Mutations in a minibinder against a HIT family protein from the Parcubacteria group

Target: MASNTKEPVHEKREECIFCAIAARSIPAEVVYEDENIIAFLDIHPHAPAHTVVIPKTHAATLLDLPEKDLQPLFTAVKKITRALLAAVAADGMTIGINHGKAAGQAIPHLHVHLMPRFRGDGGGSLHSVVRNVPQEPLEKLAARVRESLQSLS

Starting binder: SDEDEEEKERELAEARRRLRELIRRARRARSPEELFELYYEILSVLEEHGNEELIDENEEDVSELFRELMREIRRERR

Folding the sequences together gives this model.
């Protein structure tokens, strides 16, 4: 009798290391898995238990992720964050996504970094990652953003 | 400032040197496990520096290394 325990079918890319990890074709220290999401320890961590959370379906960025997978992703991020804070007695967490090459995304598969933070760890905040002070008044920029959002259906 | 720009250029030059060495080691890897670890390290260095030029410069090598990794993994599964 054939087993019905096979993983659900998700969109995959043959040339994606995270798709290969999600398929368990490449070993990783997996700390969480459900129907839609898998998370594993980064093997070049920036903090104790630095964790990477990915959708099993291939989506290059947040903009490419199907709507139905948004809630499973961030529900998992919330759960894993709570577990990491307890597991390593962290004082906080840096949660981040590099969106696009200009922000440093080198792997075109949406991944959320969870990096436990400790008092005195020498790290900065998201405010220190980017320095590009706007030259336009905030009112003008806000109007442009609102117009852009209105054009979306 | 001039000091910030020079420091960034020094860091970029060191990253390029490190990436070249990692790629050379990956091409000489003796096992899929070693190739995977080096491949992942290359990706980690690229994301750590957050520099689009570094990503673009190494994109072809990164693609080729991944294809080799998958070939080695498939060969072992047979």
């Amino acid at each position: 009798m054939a087993s019905n325990t096979k993983e659900p079918v998700h969109e995959k890319r043959e040339e994606c290391i995270f798709c290969a990890i999600a398929a368990r074709s490449i070993p990783a220290e997996v700390v969480y898995e459900d129907e839609n999401i898998i998370a594993f320890l980064d093997i070049h961590p920036h903090a104790p238990a630095h964790t990477v959370v990915i959708p099993k379906t291939h989506a290059a960025t947040l903009l490419d992720l199907p709507e139905k997978d948004l809630q499973p992703l961030f529900t998992a991020v919330k759960k894993i964050t709570r577990a990491l804070l307890a597991a390593v007695a962290a004082d906080g967490m840096t949660i981040g996504i590099n969106h696009g090459k200009a922000a440093g995304q080198a792997i075109p598969h949406l991944h959320v970094h969870l990096m436990p933070r400790f008092r005195g760890d020498g790290g900065g905040s998201l405010h220190s990652v980017v320095r590009n002070v706007p030259q336009e008044p905030l009112e003008k920029l806000a109007a442009r953003v609102r117009e852009s959002l209105q054009s979306l259906s | 400032s001039d000091e910030d720009e020079e420091e960034k250029e020094r860091e970029l030059a060191e990253a390029r040197r490190r990436l070249r060495e990692l790629i050379r080691r990956a091409r000489r890897a003796r096992s899929p496990e070693e190739l995977f670890e080096l491949y992942y390290e290359i990706l980690s260095v690229l994301e750590e520096h957050g520099n689009e030029e570094l990503i673009d410069e190494n994109e072809e090598d990164v693609s080729e290394l991944f294809r080799e990794l998958m070939r080695e993994i498939r060969r072992e599964r047979r």

All structures and binding effects below are computed predictions, not experimental findings.

Variant 1. F36M/F66Y alters the starting binder, the first incumbent, at Phe36 (helix 2), which contacts target Ile17, Ile26 and Ile43, and Phe66 (helix 3), which contacts target Glu15, Cys16 and Ile17. Predicted binding is about the same, so the incumbent stays. Met36 shifts to target Ile26 and Pro27, while Tyr66 adds a hydrogen bond to the Cys16 backbone, possibly offsetting the lost ring.

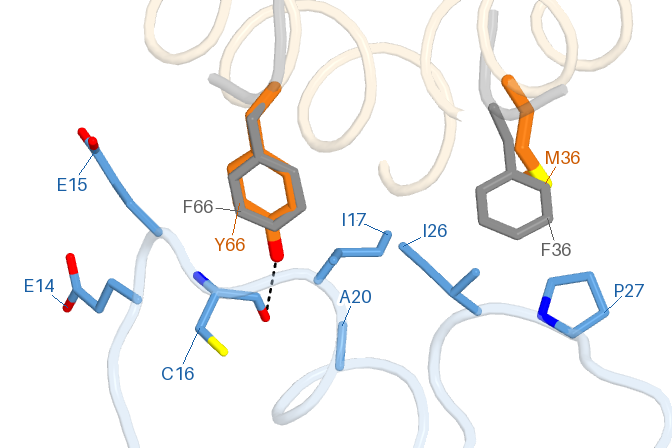
F66Y/F36M near target Cys16, Ile17 and Ile26, with old side chains gray, new ones orange and target residues blue. Only one of the repeated predictions is pictured each time, with dashes for its possible hydrogen bonds; only those that persist from model to model count as bonds in the text.

Variant 2. F36E/D56L/F66L/M70Y replaces both phenylalanines, Asp56, which forms a salt bridge with target Lys101, and Met70, which rests on target Ile26. These mutations should make binding far weaker, and they are dropped. No reliable pose emerges. Placing a carboxylate among isoleucines while removing a salt bridge is a plausible cause.

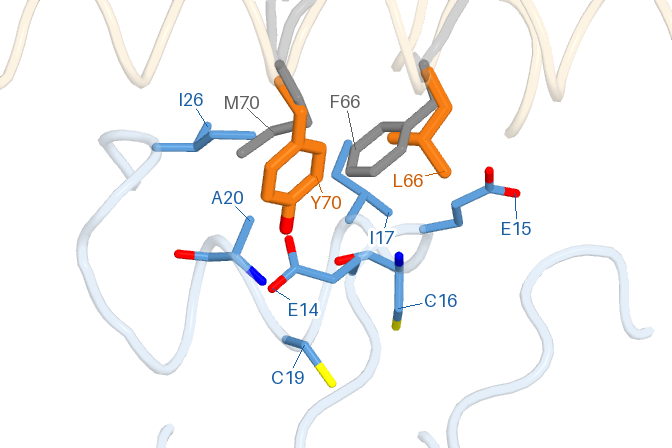
M70Y/F66L, overlaid on the incumbent's pose, near target Ile17 and Ile26.

Variant 3. E37F/E41M/E52D changes binder Glu37, which grazes target His44, Glu41, which lies against it, and Glu52, which contacts target Lys101. The variant is predicted to be worse than the incumbent and is discarded. Phe37 only brushes target Ile43, and Met41 and Asp52 keep their partners, so the contacts offer little explanation.

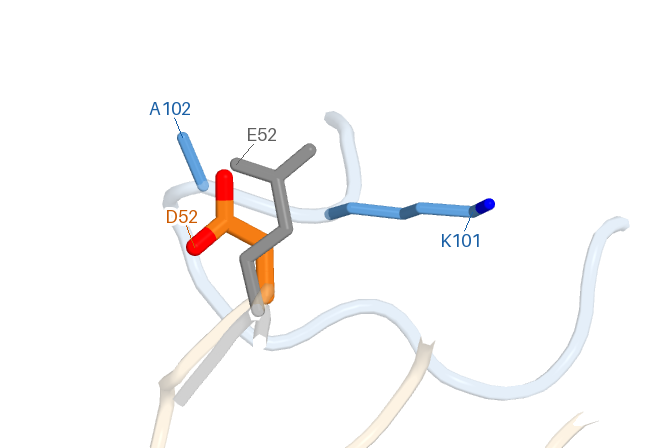
E52D beside target Lys101 and Ala102.

Variant 4. L46I/M70A changes binder Leu46, which sits on target Ala106, and Met70, on target Ile26. The pair is predicted to hurt binding and is not kept. Ile46 still meets Ala106, but Ala70 loses the target, and binder Tyr40 leaves target His44. Reduced hydrophobic cover, or a β-branched residue in the helix, may be responsible.

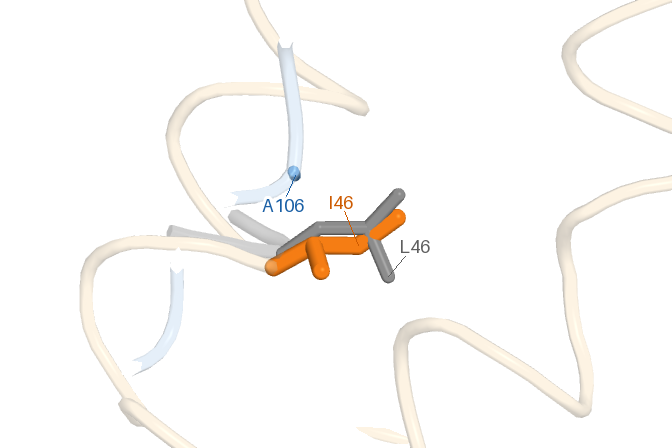
L46I beside target Ala106.

Variant 5. F36L/G50R/I55P alters binder Phe36 on the target's isoleucines, the loop residue Gly50 near target Ala102 and Gly104, and Ile55, which contacts target Lys101, Gly104 and Ala106. Binding should become far weaker, and the incumbent stands. Leu36 slides to target Ile26 and Pro27, Arg50 meets Gly104, and Pro55 makes no lasting contact. Proline lacks a backbone NH and may also distort helix 3.

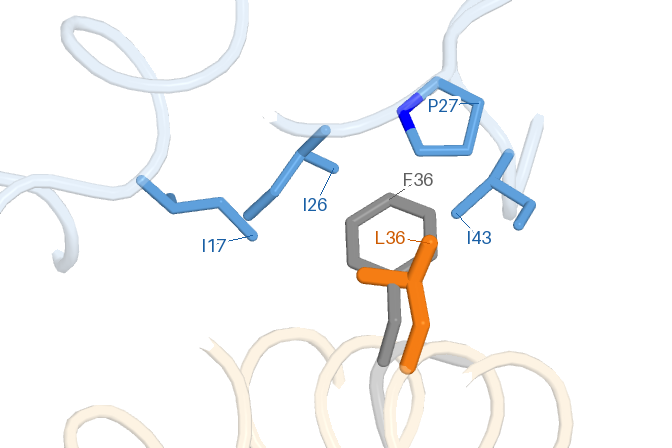
F36L near target Ile17, Ile26, Pro27 and Ile43.

Variant 6. E41Q/E52D/I55N/R74Y replaces binder Glu41 at target His44, Glu52 and Ile55 at the target's Lys101 region, and Arg74, which has no stable contact. The variant is modelled as far worse than the incumbent and is rejected. Its placement is uncertain. Polar Asn55 is probably a poor substitute for isoleucine against target Gly104 and Ala106, though it is not tested alone.

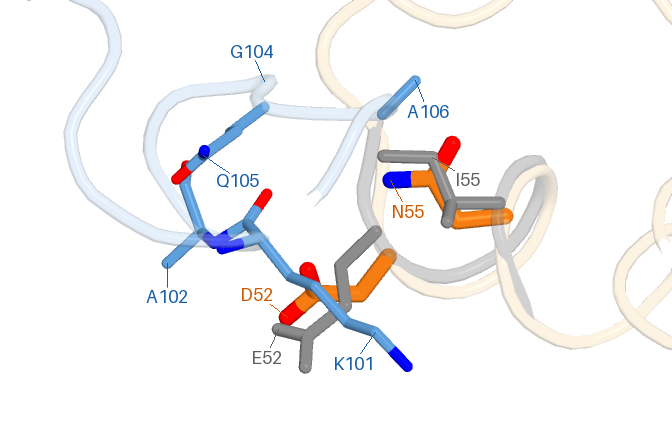
I55N/E52D near target Lys101, Gly104 and Ala106.

Variant 7. E41S/L43V shortens binder Glu41, at target His44, and Leu43, which touches target Ile17 and Ile107. Predicted binding hardly changes, and neither mutation is retained. Ser41 hydrogen-bonds to His44, while Val43 reaches only Ile107. A small polar gain may balance a small packing loss.

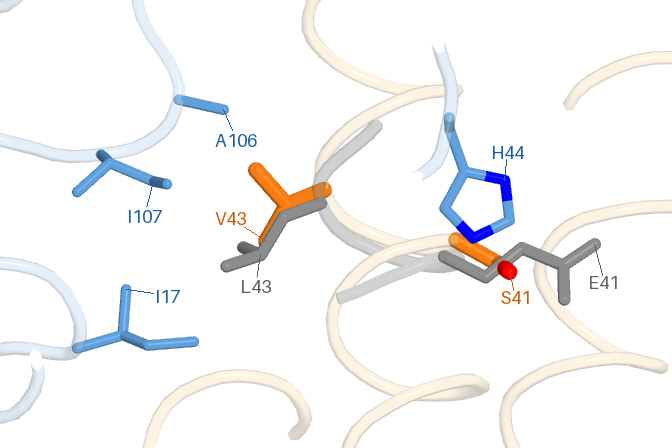
L43V/E41S near target Ile17, His44 and Ile107.

Variant 8. E41H/S63R changes binder Glu41, at target His44, and Ser63, which skims target Glu15. Adding these mutations should make binding tighter, and the variant becomes the incumbent. His41 lies against His44, while Arg63 has no persistent contact in this model. Ring packing may help, as may a less negative binder near target Glu15 and Asp42, but the effects cannot be separated.

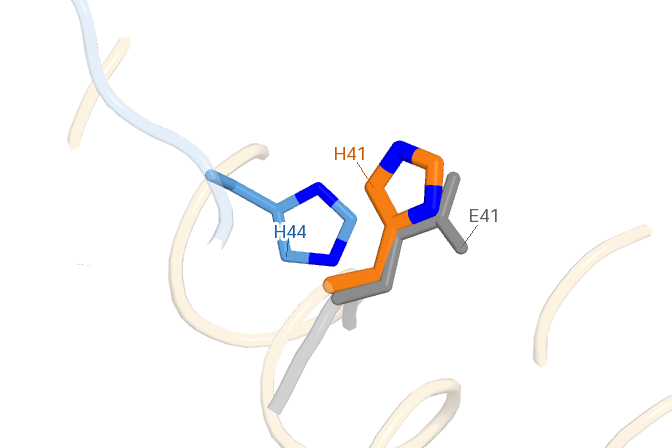
E41H beside target His44.

Variant 9. L43Y/N58Y/I73V changes binder Leu43, now touching only target Ile107, Asn58, which makes no stable contact, and Ile73, on target Ile26. The variant is predicted to be better and replaces the incumbent. Tyr43 spans target Phe18 and Ile107, Tyr58 stays off the target, and Val73 grazes target Ser25 and Ile26. Binder Phe36 gains target Ile21 and Leu69 gains Ile26. Fuller hydrophobic packing plausibly outweighs the lost hydrogen bond from binder Glu47 to the target Ile107 backbone.

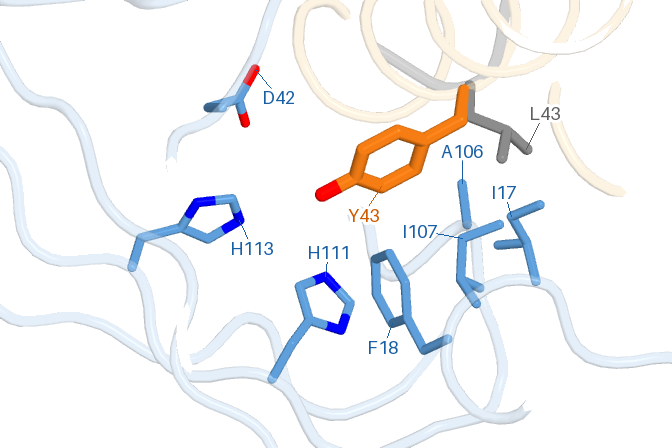
L43Y near target Ile17, Phe18 and Ile107.

Variant 10. E37R/E47D/E52D alters binder Glu37, now hydrogen-bonded to target His44, Glu52, at target Lys101, and Glu47, which hydrogen-bonds to the target's Ala106 backbone, His111 and His113. The set is predicted to hurt binding severely and is dropped. Arg37 only skims target Ile43 and His44, and Asp52 touches Lys101 and Ala102. Asp47 bonds to target Asn98 and His113 but loses Ala106 and His111, suggesting that this site needs glutamate's extra methylene.

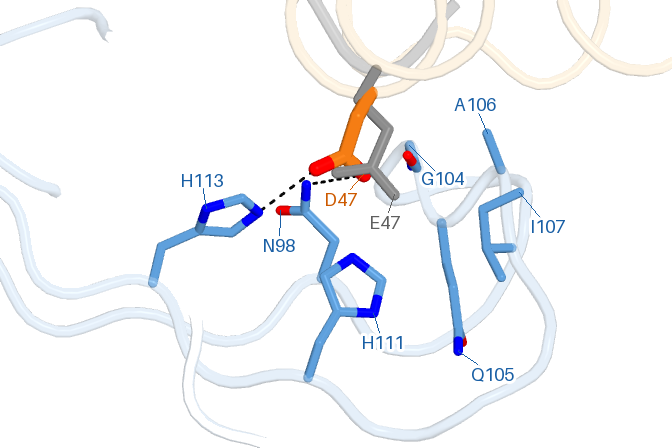
E47D near target Asn98, Ala106, His111 and His113.

Variant 11. Y40I/G50Q/E52Y/D56V replaces binder Tyr40, which contacts target Phe40 and Ile43 and hydrogen-bonds to Asp42, along with Gly50 near target Gly104, and Glu52 and Asp56 at target Lys101. Binding should be far weaker, so the incumbent is kept. The model cannot place this variant with confidence. Losing the tyrosine hydroxyl and the acidic groups near the lysine may undermine separate parts of the interface at once.

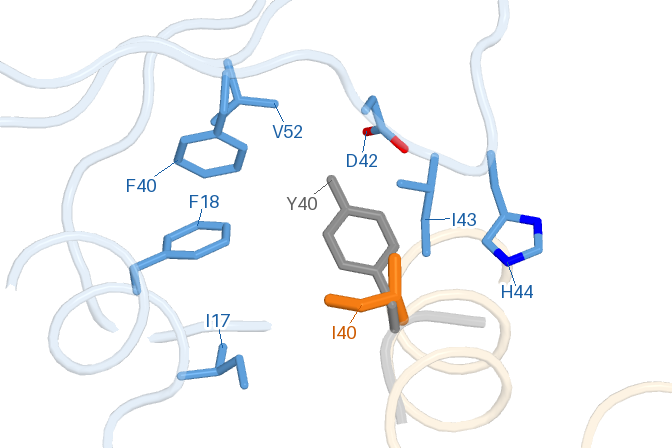
Y40I near target Phe40, Asp42 and Ile43.

Variant 12. D2N/P32S/Y39L/L46M changes binder Asp2 and Pro32, neither in stable contact, Tyr39, on target Ile17 and Ile107, and Leu46, on target Ala106. The variant is computed to be better and becomes the incumbent. Asn2 and Ser32 stay off the target, Leu39 keeps Ile17, and Met46 keeps Ala106. Binder Tyr43 trades target Phe18 for Ile17 and Ala106, Glu37 gains target Ile43, and Glu47 loses its bond to His113. The smaller Leu39 may give Tyr43 room to settle, although no mutation is isolated.

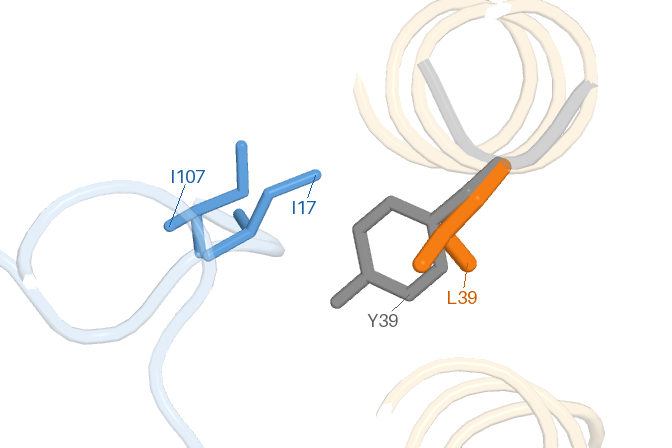
Y39L near target Ile17 and Ile107.

Variant 13. E37M/Y40Q/R63V/F66W alters binder Glu37 at target Ile43, Tyr40 at Asp42 and Ile43, Arg63, now salt-bridged to target Glu15, and Phe66, which covers target Glu15 to Ile17 and Ala20. The mutations are predicted to hurt binding greatly and are discarded. Met37 keeps Ile43 and Trp66 extends to target Glu14, but Gln40 loses Asp42 and Val63 cannot form the salt bridge. These polar losses probably outweigh the wider ring.

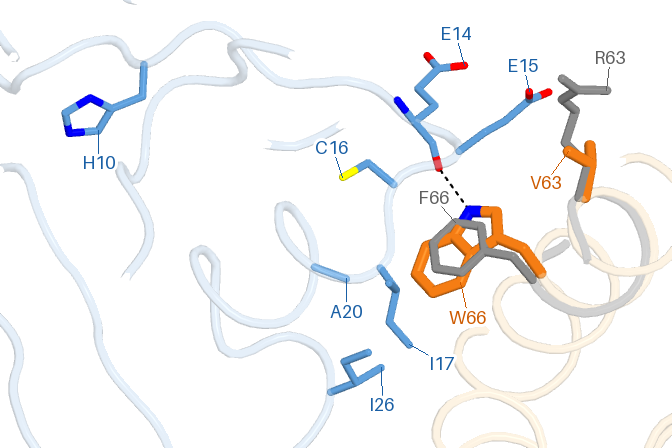
F66W/R63V near target Glu14, Glu15, Ile17 and Ala20.

Variant 14. S31T/D56N changes binder Ser31, in a loop without stable target contact, and Asp56, salt-bridged to target Lys101. Binding should be essentially no different, and the incumbent remains. Thr31 stays off the target, Asn56 hydrogen-bonds to Lys101, and binder Arg63 loses its bridge to target Glu15. A neutral acceptor appears sufficient at 56, perhaps because binder Glu59 still pairs with the lysine.

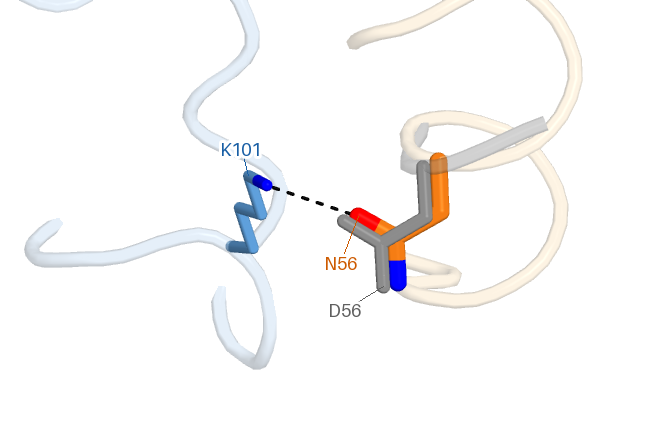
D56N beside target Lys101.

Variant 15. Y40W/M46L enlarges binder Tyr40, at target Asp42 and Ile43, and reverts Met46, on target Ala106. The variant is predicted to be worse than the incumbent and is not adopted. Trp40 retains a hydrogen bond to Asp42 and adds target Phe18, Ile21, Phe40 and His44. Leu46 keeps Ala106, while binder Glu47 loses target Gly104. The broader contacts do not explain the decline, which could reflect crowding by tryptophan or the loss of methionine.

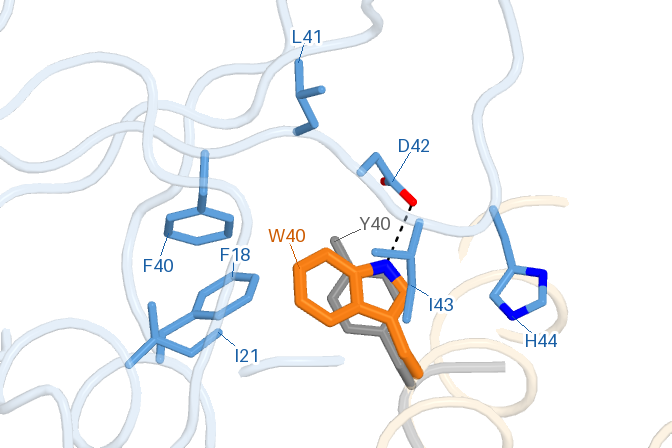
Y40W near target Phe18, Phe40, Asp42 and His44.

Variant 16. E37Y/H41W/I55W places large rings at binder Glu37, on target Ile43, His41, on target His44, and Ile55, on target Lys101, Gly104 and Ala106. The combination is predicted to hurt binding sharply and is rejected. Tyr37 keeps Ile43 and Trp41 adds a hydrogen bond to His44. However, Trp55 and binder Glu47 both lose Gly104, and Glu59 loses its bridge to Lys101, suggesting that the added bulk disturbs the fit against this target loop.

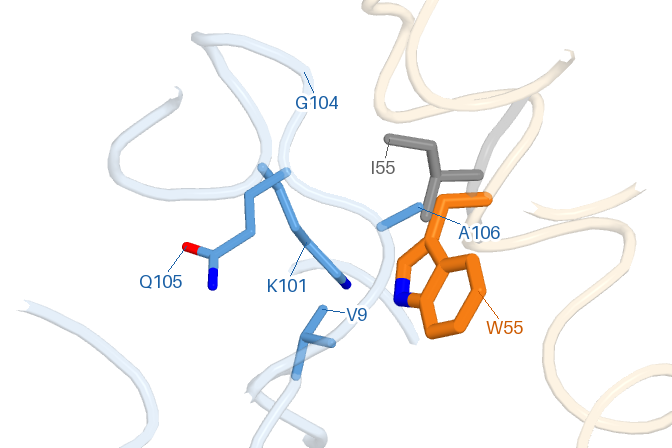
I55W near target Lys101, Gly104 and Ala106.

Variant 17. F36Y/I55F/F66A changes binder Phe36, among target Ile17, Ile21, Ile26 and Ile43, Ile55, at target Lys101, Gly104 and Ala106, and Phe66, over target Glu15 to Ile17 and Ala20. Binding should weaken, and the incumbent stays. Phe55 adds target Gln105, but Ala66 retains only Glu15, and Tyr36 and binder Leu39 lose Ile17. Poorer burial of Ile17 is a likely cost, even though binder Met70 now reaches it.

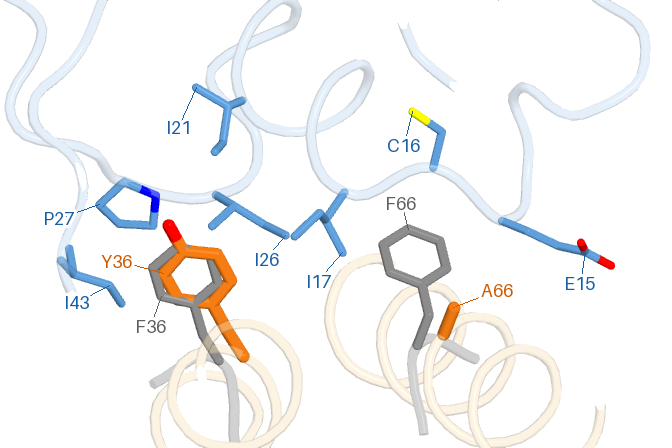
F36Y/F66A near target Glu15, Ile17 and Ile26.

Variant 18. Y43I/N51Q/E59D alters binder Tyr43, on target Ile17, Ala106 and Ile107, the loop residue Asn51, which grazes target Lys101, and Glu59, salt-bridged to that lysine. The variant is modelled as worse than the incumbent and is dropped. Gln51 and Asp59 preserve their interactions, but the binder's Ile43 misses Ala106, and Arg63 loses its bridge to target Glu15. The smaller side chain at 43 may fill the site less well.

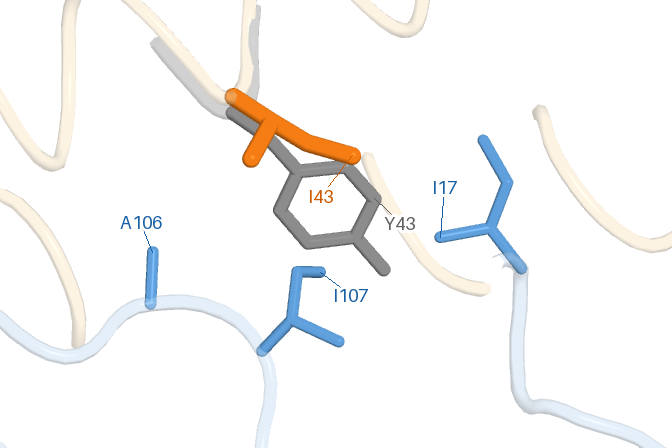
Y43I near target Ile17, Ala106 and Ile107.

Variant 19. F36L/G50N changes binder Phe36, among the target's isoleucines, and Gly50, which lightly contacts target Lys101 to Gly104. The pair is predicted to hurt binding severely and is not kept. Asn50 meets target Ala103 and hydrogen-bonds to the Gly104 backbone, but Leu36 touches only target Pro27, and binder Tyr40 loses Asp42. Lost packing or a strained loop could be responsible. Variant 5 also changes both positions, so it cannot distinguish them.

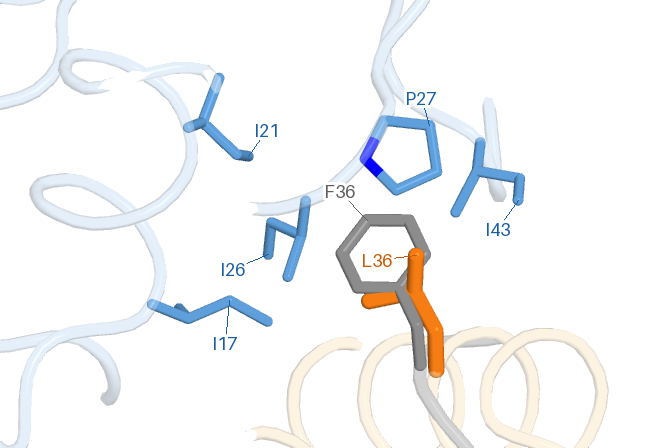
F36L near target Ile17, Ile21, Ile26, Pro27 and Ile43.

The best design is variant 12, which carries D2N/P32S/Y39L/E41H/L43Y/L46M/N58Y/S63R/I73V. It is predicted to bind far better than the starting binder, with a confidently modelled interface.

Final binder: SNEDEEEKERELAEARRRLRELIRRARRARSSEELFELLYHIYSVMEEHGNEELIDEYEEDVRELFRELMREVRRERR

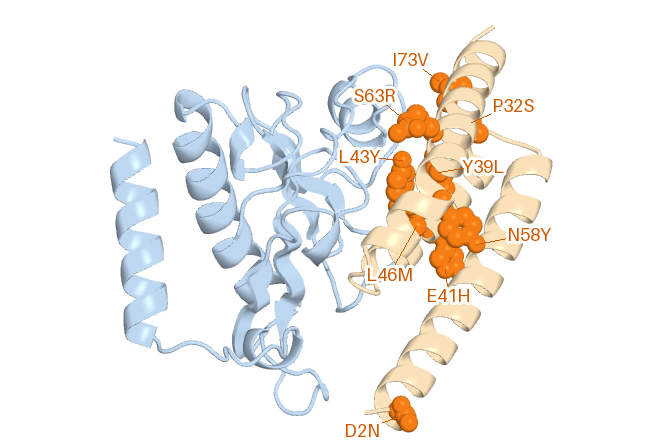
The final complex, with the target pale blue, the binder pale orange and side chains that differ from the start as orange spheres.

The predictions favor hydrophobic cover of target Ile17, Ile21, Ile26 and Ile107, supplied by binder Phe36, Leu39, Tyr43, Phe66 and Leu69. Rings suit positions 36, 43 and 66, although Met36 with Tyr66 is tolerated. Against the target's Gly104 to Ala106 loop, they favor medium-sized nonpolar side chains, namely binder Met46 and Ile55.

Among polar interactions, they favor binder Glu47 reaching target His111 and the Ala106 and Ile107 backbone, Tyr40 bonding to target Asp42, and His41 against target His44. Target Lys101 is best met by binder Glu52, Glu59 and aspartate or asparagine at 56, and target Glu15 by binder Arg63 and Arg67.

The predictions disfavor leucine or glutamate at binder position 36, aspartate at 47 or 52, nonpolar residues at 56, and the replacements tried for Glu37, Tyr40, Gly50 and Ile55. Every variant contains several mutations, so these preferences are inferred from combinations. A larger side chain with more contacts does not reliably improve predicted binding.